The target is translation initiation factor IF-3, which helps bacterial ribosomes begin protein synthesis. The site spans exposed loops, neighbouring strands and one face of a helix.

Target sequence: MAPTRTTKEFRISDPRTNDRIRVPEVRLVGPAGEQVGVVRIEVALRLAQEADLDLVEVAPNSKPPVVKIMDYGKFKYEAAQKAKEARRNQANTVLKEVRFRLKIEAHDYTTKLKRAEGFLQAGDKVKAMILFRGREQSRPEQGVRLLRKFAEDVAEYGTVESNPTIDGRNMVMVIAPHKNKSEVKTEQNAQRAANKEAARQARGTTGAEPEAAPAAEPAPAE

The starting minibinder has 91 residues in four helices: SAEYYGKVVAIYTYVFAELLKKKGELDKELLKEFKETVEKEVEAIKDSEEFKEIKKEYKEIMEKIKNSDNLNEVIKELLKLFILFYDKYMQ

Computed backbone of the complex, before any changes:
Amino acid sequence: MAPTRTTKEFRISDPRTNDRIRVPEVRLVGPAGEQVGVVRIEVALRLAQEADLDLVEVAPNSKPPVVKIMDYGKFKYEAAQKAKEARRNQANTVLKEVRFRLKIEAHDYTTKLKRAEGFLQAGDKVKAMILFRGREQSRPEQGVRLLRKFAEDVAEYGTVESNPTIDGRNMVMVIAPHKNKSEVKTEQNAQRAANKEAARQARGTTGAEPEAAPAAEPAPAE
Amino acid sequence: SAEYYGKVVAIYTYVFAELLKKKGELDKELLKEFKETVEKEVEAIKDSEEFKEIKKEYKEIMEKIKNSDNLNEVIKELLKLFILFYDKYMQ
């Protein structure tokens, strides 16, 4: 049995790791992102082995190829969790509309701005729409200015995802919240857990979050 | 194959995003190197049917990364880029 990182099942298309990296020289990046520089493959393999980590080819078409020392099993697990979170966020993301006319009064603008801020703070996206009337459609520059002002006014809470564009008789811009729905929910759950832990401390119970299991080595001790 | 290079782009992007978060500031030289490296890897898959499906989104994300001076915006776009390639090429 090889003394390297645990034997892992690989697909043919998986990135090359450890002994599968067959080039004489590589640009080595250390586990904390250290730029070690160009080294012989034997040196890179030894350094990964000494750290009890994997050597992973991350840029094969660079000259020389770039490799990084990392826990590849941990990476795969974390990447899968981020992908699951992203899919949940897509499914749960709500796109809230805020509609403007070009000649919006200052009070109405402030009201719509505060509504948009509330949506963004809740983790919702905002679709800012300008409803053009008559000849306004032929001269959209004022609409761009209004939406640019709106984007600046909400910048604390969100970032432009889609720049102003014409959509039929309307101009549309999309603003994404800084904290998505999942992040807002996680903060709310952490607050509930903290409140529950405080209520239970007289009994010696601690609130432990379930930790997603990292990819485990396949050889348990028995 | 196209699957291999798609996977390394996902990994490289993830690794770079984590580096940039740890650094805490926008390093334009590192960002330039990242962009050039990803473009080289994507060159290997640019004509594949799988890449054609994501090409528009890829270009939009890369353009936002190129034009942004905001660390948090760059990190968000890097995460989008990671997910784009992960969902297409890694499961």
């Amino acid at each position: 049995m090889a003394p390297t990182r645990t034997t892992k099942e690989f697909r043919i298309s998986d990135p090359r790791t450890n002994d599968r990296i067959r080039v004489p020289e590589v640009r080595l990046v250390g586990p904390a992102g250290e730029q070690v520089g160009v080294v012989r493959i034997e040196v890179a393999l030894r350094l990964a082995q000494e750290a009890d980590l994997d050597l992973v080819e991350v840029a094969p078409n660079s000259k020389p190829p770039v490799v990084k020392i990392m826990d590849y099993g941990k990476f795969k697990y974390e990447a899968a969790q981020k992908a699951k979170e992203a899919r949940r966020n897509q499914a749960n993301t709500v796109l809230k509309e805020v509609r403007f006319r070009l000649k919006i009064e200052a009070h109405d603008y402030t009201t719509k701005l505060k509504r948009a801020e509330g949506f963004l703070q809740a983790g919702d996206k905002v679709k800012a729409m300008i409803l053009f009337r008559g000849r306004e459609q032929s001269r959209p520059e004022q609409g761009v200015r209004l939406l640019r002002k709106f984007a600046e006014d909400v910048a604390e809470y969100g970032t432009v995802e889609s720049n102003p564009t014409i959509d039929g008789r309307n101009m549309v811009m999309v603003i994404a919240p800084h904290k998505n729905k999942s992040e807002v929910k996680t903060e709310q759950n952490a607050q509930r857990a903290a409140n529950k832990e405080a209520a239970r401390q007289a009994r010696g119970t601690t609130g432990a979050e379930p930790e997603a299991a990292p990819a485990a080595e396949p050889a348990p001790a028995e | 194959s196209a699957e291999y290079y798609g996977k390394v782009v996902a990994i490289y992007t993830y690794v770079f995003a984590e580096l940039l978060k740890k650094k805490g500031e926008l390093d334009k030289e590192l960002l330039k190197e990242f962009k050039e490296t990803v473009e080289k890897e994507v060159e290997a898959i640019k004509d594949s049917e799988e890449f054609k499906e994501i090409k528009k989104e890829y270009k939009e994300i890369m353009e936002k990364i190129k034009n942004s001076d905001n660390l948090n915006e760059v990190i968000k776009e890097l995460l989008k880029l990671f997910i784009l390639f992960y969902d297409k090429y890694m499961q």

All structures and binding effects here come from computation, not measurement. Each step edits the incumbent, the best binder so far.

## Step 1

Binder Lys22 grazes target Ala32, while binder Tyr86 lies against target Ala79, Ala80 and Ala83. What do K22M and Y86M do?

Result: Predicted affinity falls sharply, and the binder cannot be placed reliably. Losing the ring that covers the alanines may matter, but neither edit is isolated.

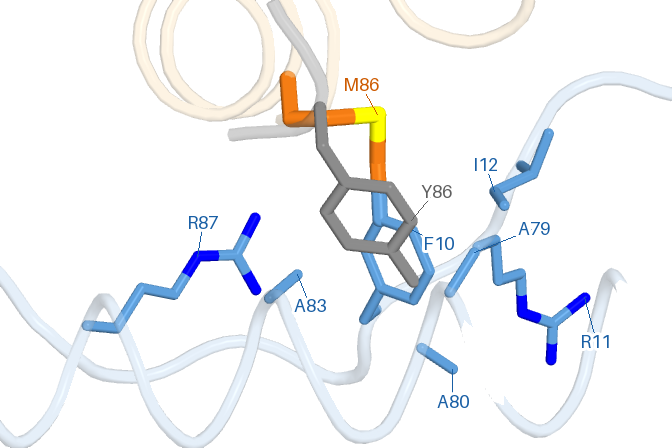
Y86M near target Ala79, Ala80 and Ala83, with the old side chain gray, the new one orange and target residues blue. Only one of the repeated predictions is pictured each time, with dashes for its possible hydrogen bonds; the text counts only contacts that most of the models share.

## Step 2

Binder Val15 touches target Lys68 and Met70, and binder Tyr86 covers the alanine patch. How do V15M and Y86S fare?

Result: The predicted effect is negative. Met15 meets target Val58 and Lys68, while Ser86 hardly reaches target Ala83. Reduced nonpolar coverage is plausible, though either edit could be responsible.

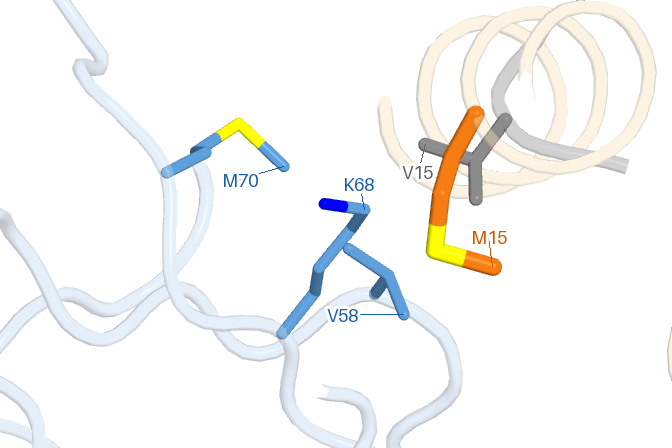
V15M beside target Val58, Lys68 and Met70.

## Step 3

Binder Lys40 and Met90 lightly touch target Asn61 and Phe75, respectively. What follows from K40R and M90R?

Result: The pair is predicted to be neutral and is dropped. Arg40 contacts target Asn61 and hydrogen-bonds to Ser62, but Arg90 approaches the like-charged target Arg87, perhaps cancelling any gain.

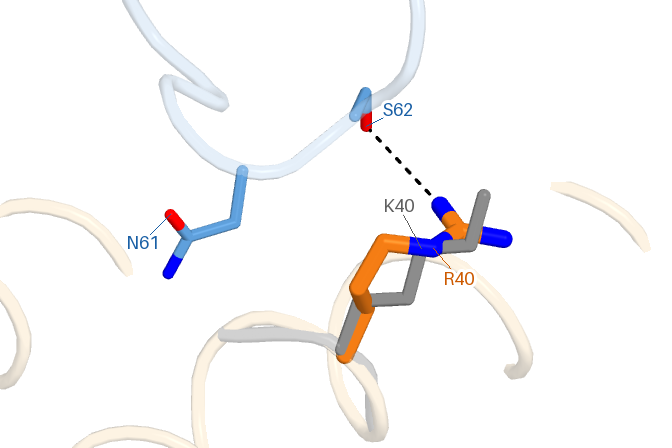
K40R by target Asn61 and Ser62, with the old binder overlaid on the new pose.

## Step 4

In helix 1, binder Lys7 hydrogen-bonds to target Ser13, forms a salt bridge with Asp14 and touches Pro15. What does K7I do?

Result: Predicted affinity rises, making this the incumbent. Ile7 rests against target Ser13, and binder Lys80 gains a salt bridge to target Glu161. Exposed polar bonds compete with water, so nonpolar packing may be worth more here.

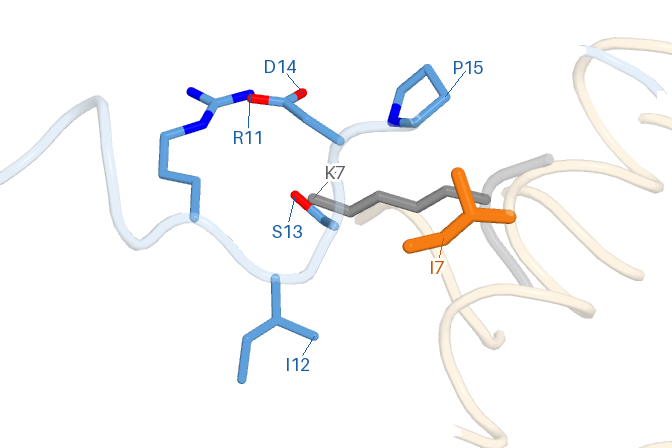
K7I beside target Ser13, Asp14 and Pro15.

## Step 5

In helix 2, binder Glu41 lies along target Ala59, Pro60 and Asn61, hydrogen-bonding to the last. Binder Lys76 bonds to the backbone of target His178. How do E41V and K76S fare?

Result: The variant scores far below the incumbent. Ser76 keeps its bond, whereas Val41 merely touches target Asn61, suggesting that the lost loop bonds matter.

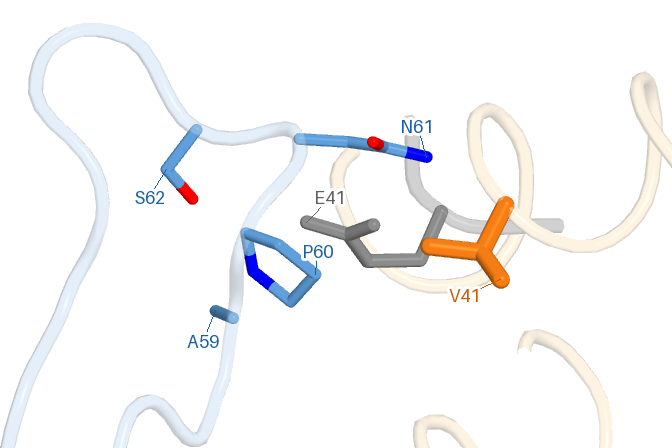
E41V at the target's Ala59 to Ser62 segment.

## Step 6

Binder Val8 sits against target Pro60, and binder Glu41 holds the same loop. What happens with V8F and E41H?

Result: The predicted effect is strongly negative, and no dependable binding arrangement emerges. Two new rings might crowd the loop, but their effects cannot be separated.

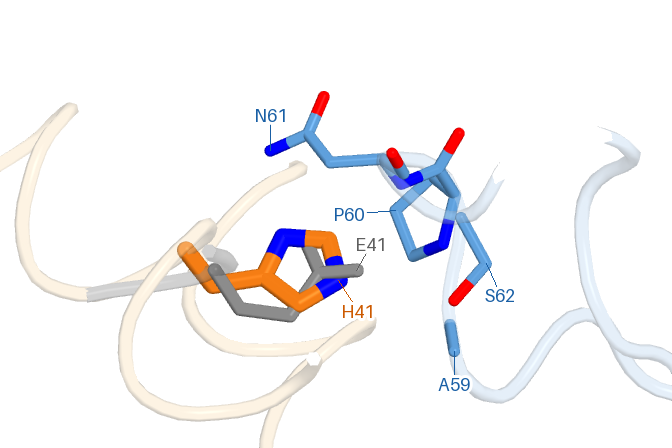
E41H overlaid on the earlier pose, near target Pro60 and Asn61.

## Step 7

Binder Glu41 bonds to target Asn61, and binder Lys64 to the backbone of target Val160 and Glu161. What about E41N with K64H?

Result: Predicted affinity falls steeply. Asn41 keeps a hydrogen bond to target Asn61 but loses the backbone bond and packing, while His64 has no lasting contact. Either loss could contribute.

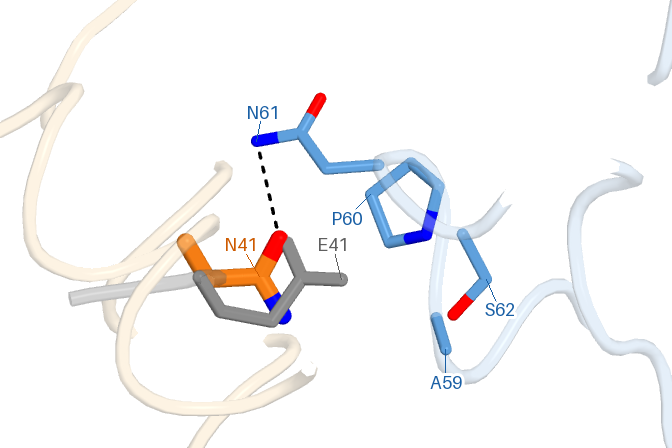
E41N near target Pro60, Asn61 and Ser62.

## Step 8

Binder Leu19 brushes target Gly33, and binder Glu73 has no stable partner on the target. What do L19E and E73N do?

Result: The pair is predicted to be beneficial and is carried forward. Glu19 settles against target Gly33, and Asn73 grazes target Thr159 and Val160. These modest contacts do not clearly explain the gain.

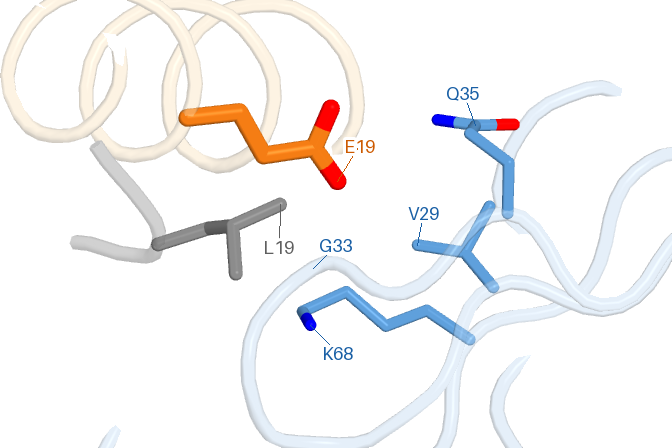
L19E near target Gly33, Gln35 and Lys68.

## Step 9

Binder Val15 touches target Lys68, and binder Lys76 now bonds to the backbone of target Pro177. How do V15Q and K76N fare?

Result: This design scores far below the incumbent. Gln15 contacts target Lys68 and Met70, while Asn76 disengages. Placing a polar amide against largely nonpolar side-chain surfaces may be costly.

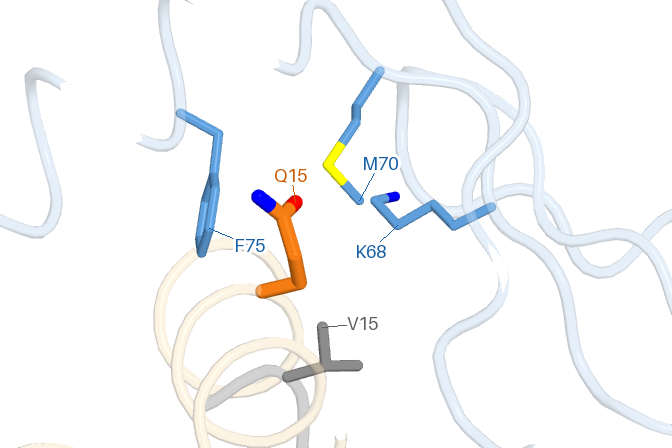
V15Q near target Lys68, Met70 and Phe75.

## Step 10

With binder Val15 still against target Lys68, what does V15Q do alone?

Result: It is predicted to be strongly deleterious, leaving the binder's placement uncertain. This edit could therefore account for the previous loss, and the position probably prefers a compact, nonpolar side chain.

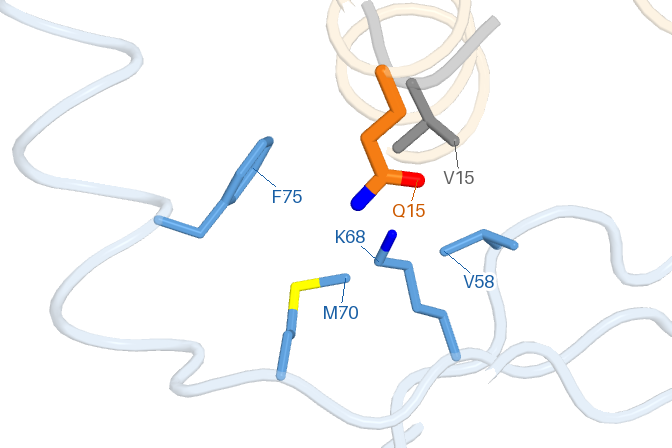
V15Q with target Val58, Lys68 and Met70.

## Step 11

Binder Val8 contacts target Val58 and Pro60, while binder Lys76 bonds to target Pro177. What follows from V8G and K76N?

Result: The predicted effect is positive, giving a new incumbent. Gly8 scarcely meets target Val58 and Asn76 has no persistent contact, but binder Tyr4 and Ile7 now reach target Ile12. Removing bulk may let helix 1 resettle, although neither edit is tested alone.

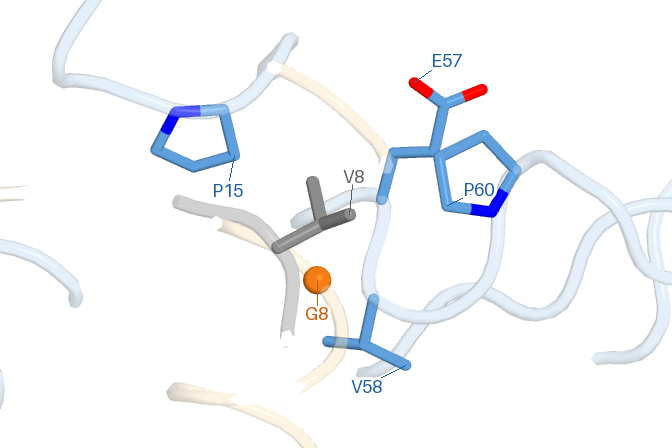
V8G near target Pro15, Val58 and Pro60.

## Step 12

Binder Ile11 nestles among target Pro15, Val58, Met70 and Phe75, and binder Ala44 touches target Asn61. What do I11L and A44T do?

Result: Predicted affinity falls greatly. Leu11 loses target Met70, while Thr44 hydrogen-bonds to target Asn61 and binder Glu41 loses a bond to target Ser62. A poorer fit at either spot could be responsible.

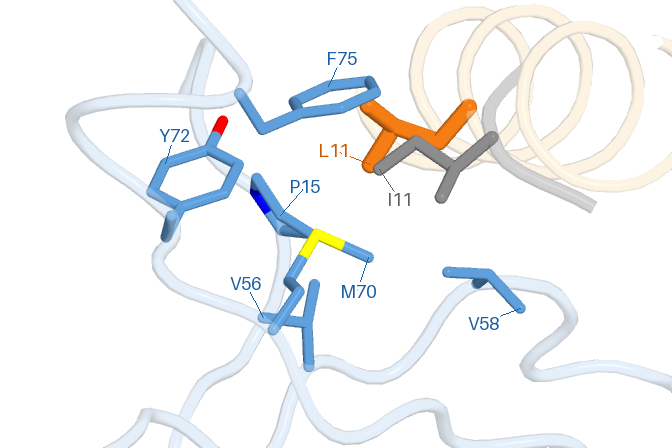
I11L among target Pro15, Val58, Met70 and Phe75.

## Step 13

Binder Glu41 now hydrogen-bonds to the backbone of target Asn61 and Ser62, and to the Ser62 side chain. How does E41V fare alone?

Result: It scores far below the incumbent. Val41 only touches target Asn61, which binder Lys40 and Ala44 no longer press against. The carboxylate appears to anchor this loop through bonds that valine cannot make.

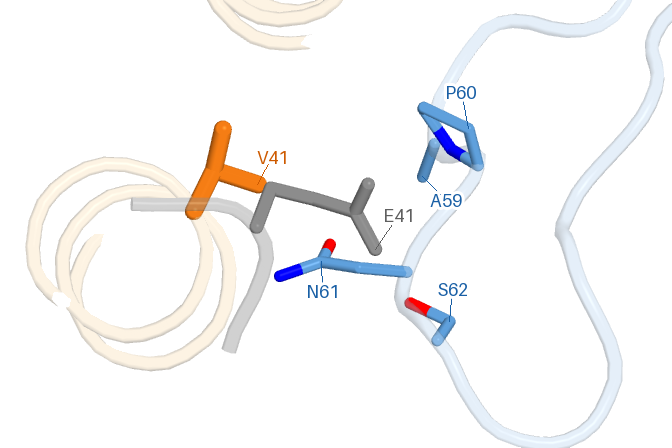
E41V beside target Asn61 and Ser62.

## Step 14

In helix 4, binder Tyr89 skims target Arg11, Ile12 and Ser13. What does Y89A do?

Result: The predicted effect is strongly negative. Ala89 still grazes target Ile12 and Ser13, but binder Tyr4 loses target Pro15 and Arg16, and binder Tyr5 loses target Asn61. The ring may help position helix 1.

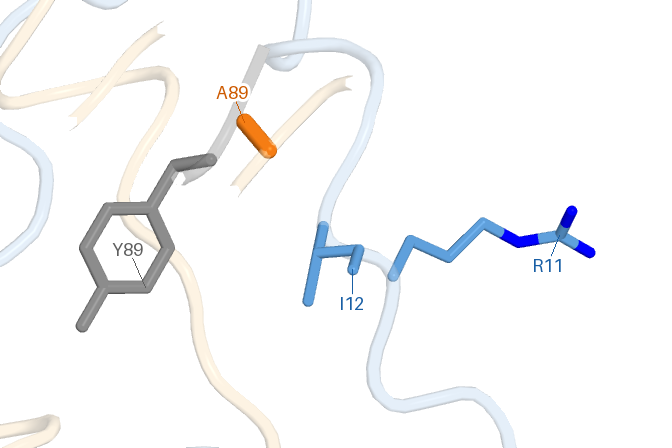
Y89A near target Arg11 and Ile12.

## Step 15

Binder Lys40 contacts target Asn61, bonding through its own backbone, while binder Glu41 grips the same loop. What about K40D with E41T?

Result: The pair is predicted to be highly deleterious, with no trustworthy model of the complex. Threonine may be too short to replace glutamate, though the charge reversal could also contribute.

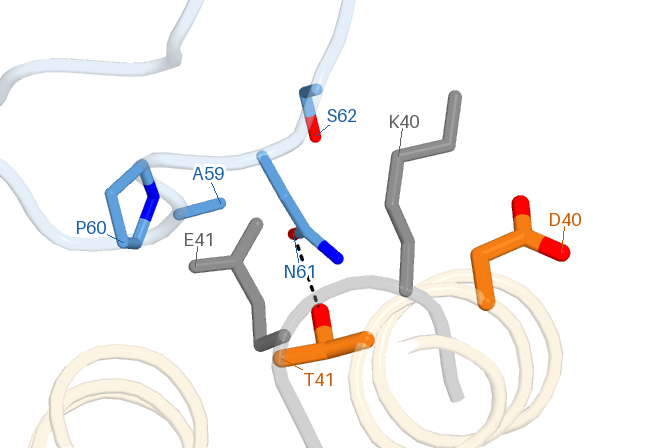
K40D and E41T at the target's Ala59 to Ser62 segment.

## The final design

The best design, from step 11, carries K7I, V8G, L19E, E73N and K76N, and its predicted affinity is far above that of the start.

Final sequence: SAEYYGIGVAIYTYVFAEELKKKGELDKELLKEFKETVEKEVEAIKDSEEFKEIKKEYKEIMEKIKNSDNLNNVINELLKLFILFYDKYMQ

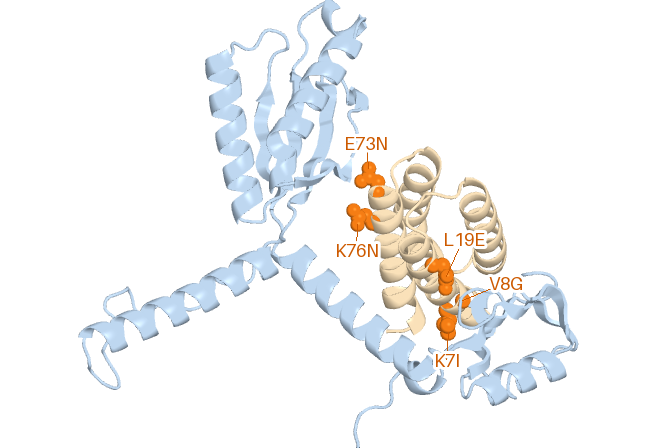
The final complex, with the target pale blue, the binder pale orange and side chains that differ from the start as orange spheres.

## What this target wants

The predictions favor glutamate at binder position 41, with the reach to hydrogen-bond to target Asn61 and Ser62. Along helix 1 they favor nonpolar side chains: Ile7 beside target Ile12 to Pro15, Val15 against target Lys68 and, less certainly, Ile11 among target Val58, Met70 and Phe75. In helix 4, Tyr89 seems to give indirect support, and Tyr86 probably suits the target's alanine patch. Binder Gly8, Glu19, Asn73 and Asn76 are supported only in pairs.

The predictions argue against shortening binder Glu41 or removing its carboxylate, putting a polar amide at position 15, and trimming binder Tyr89 merely because its direct contacts look slight.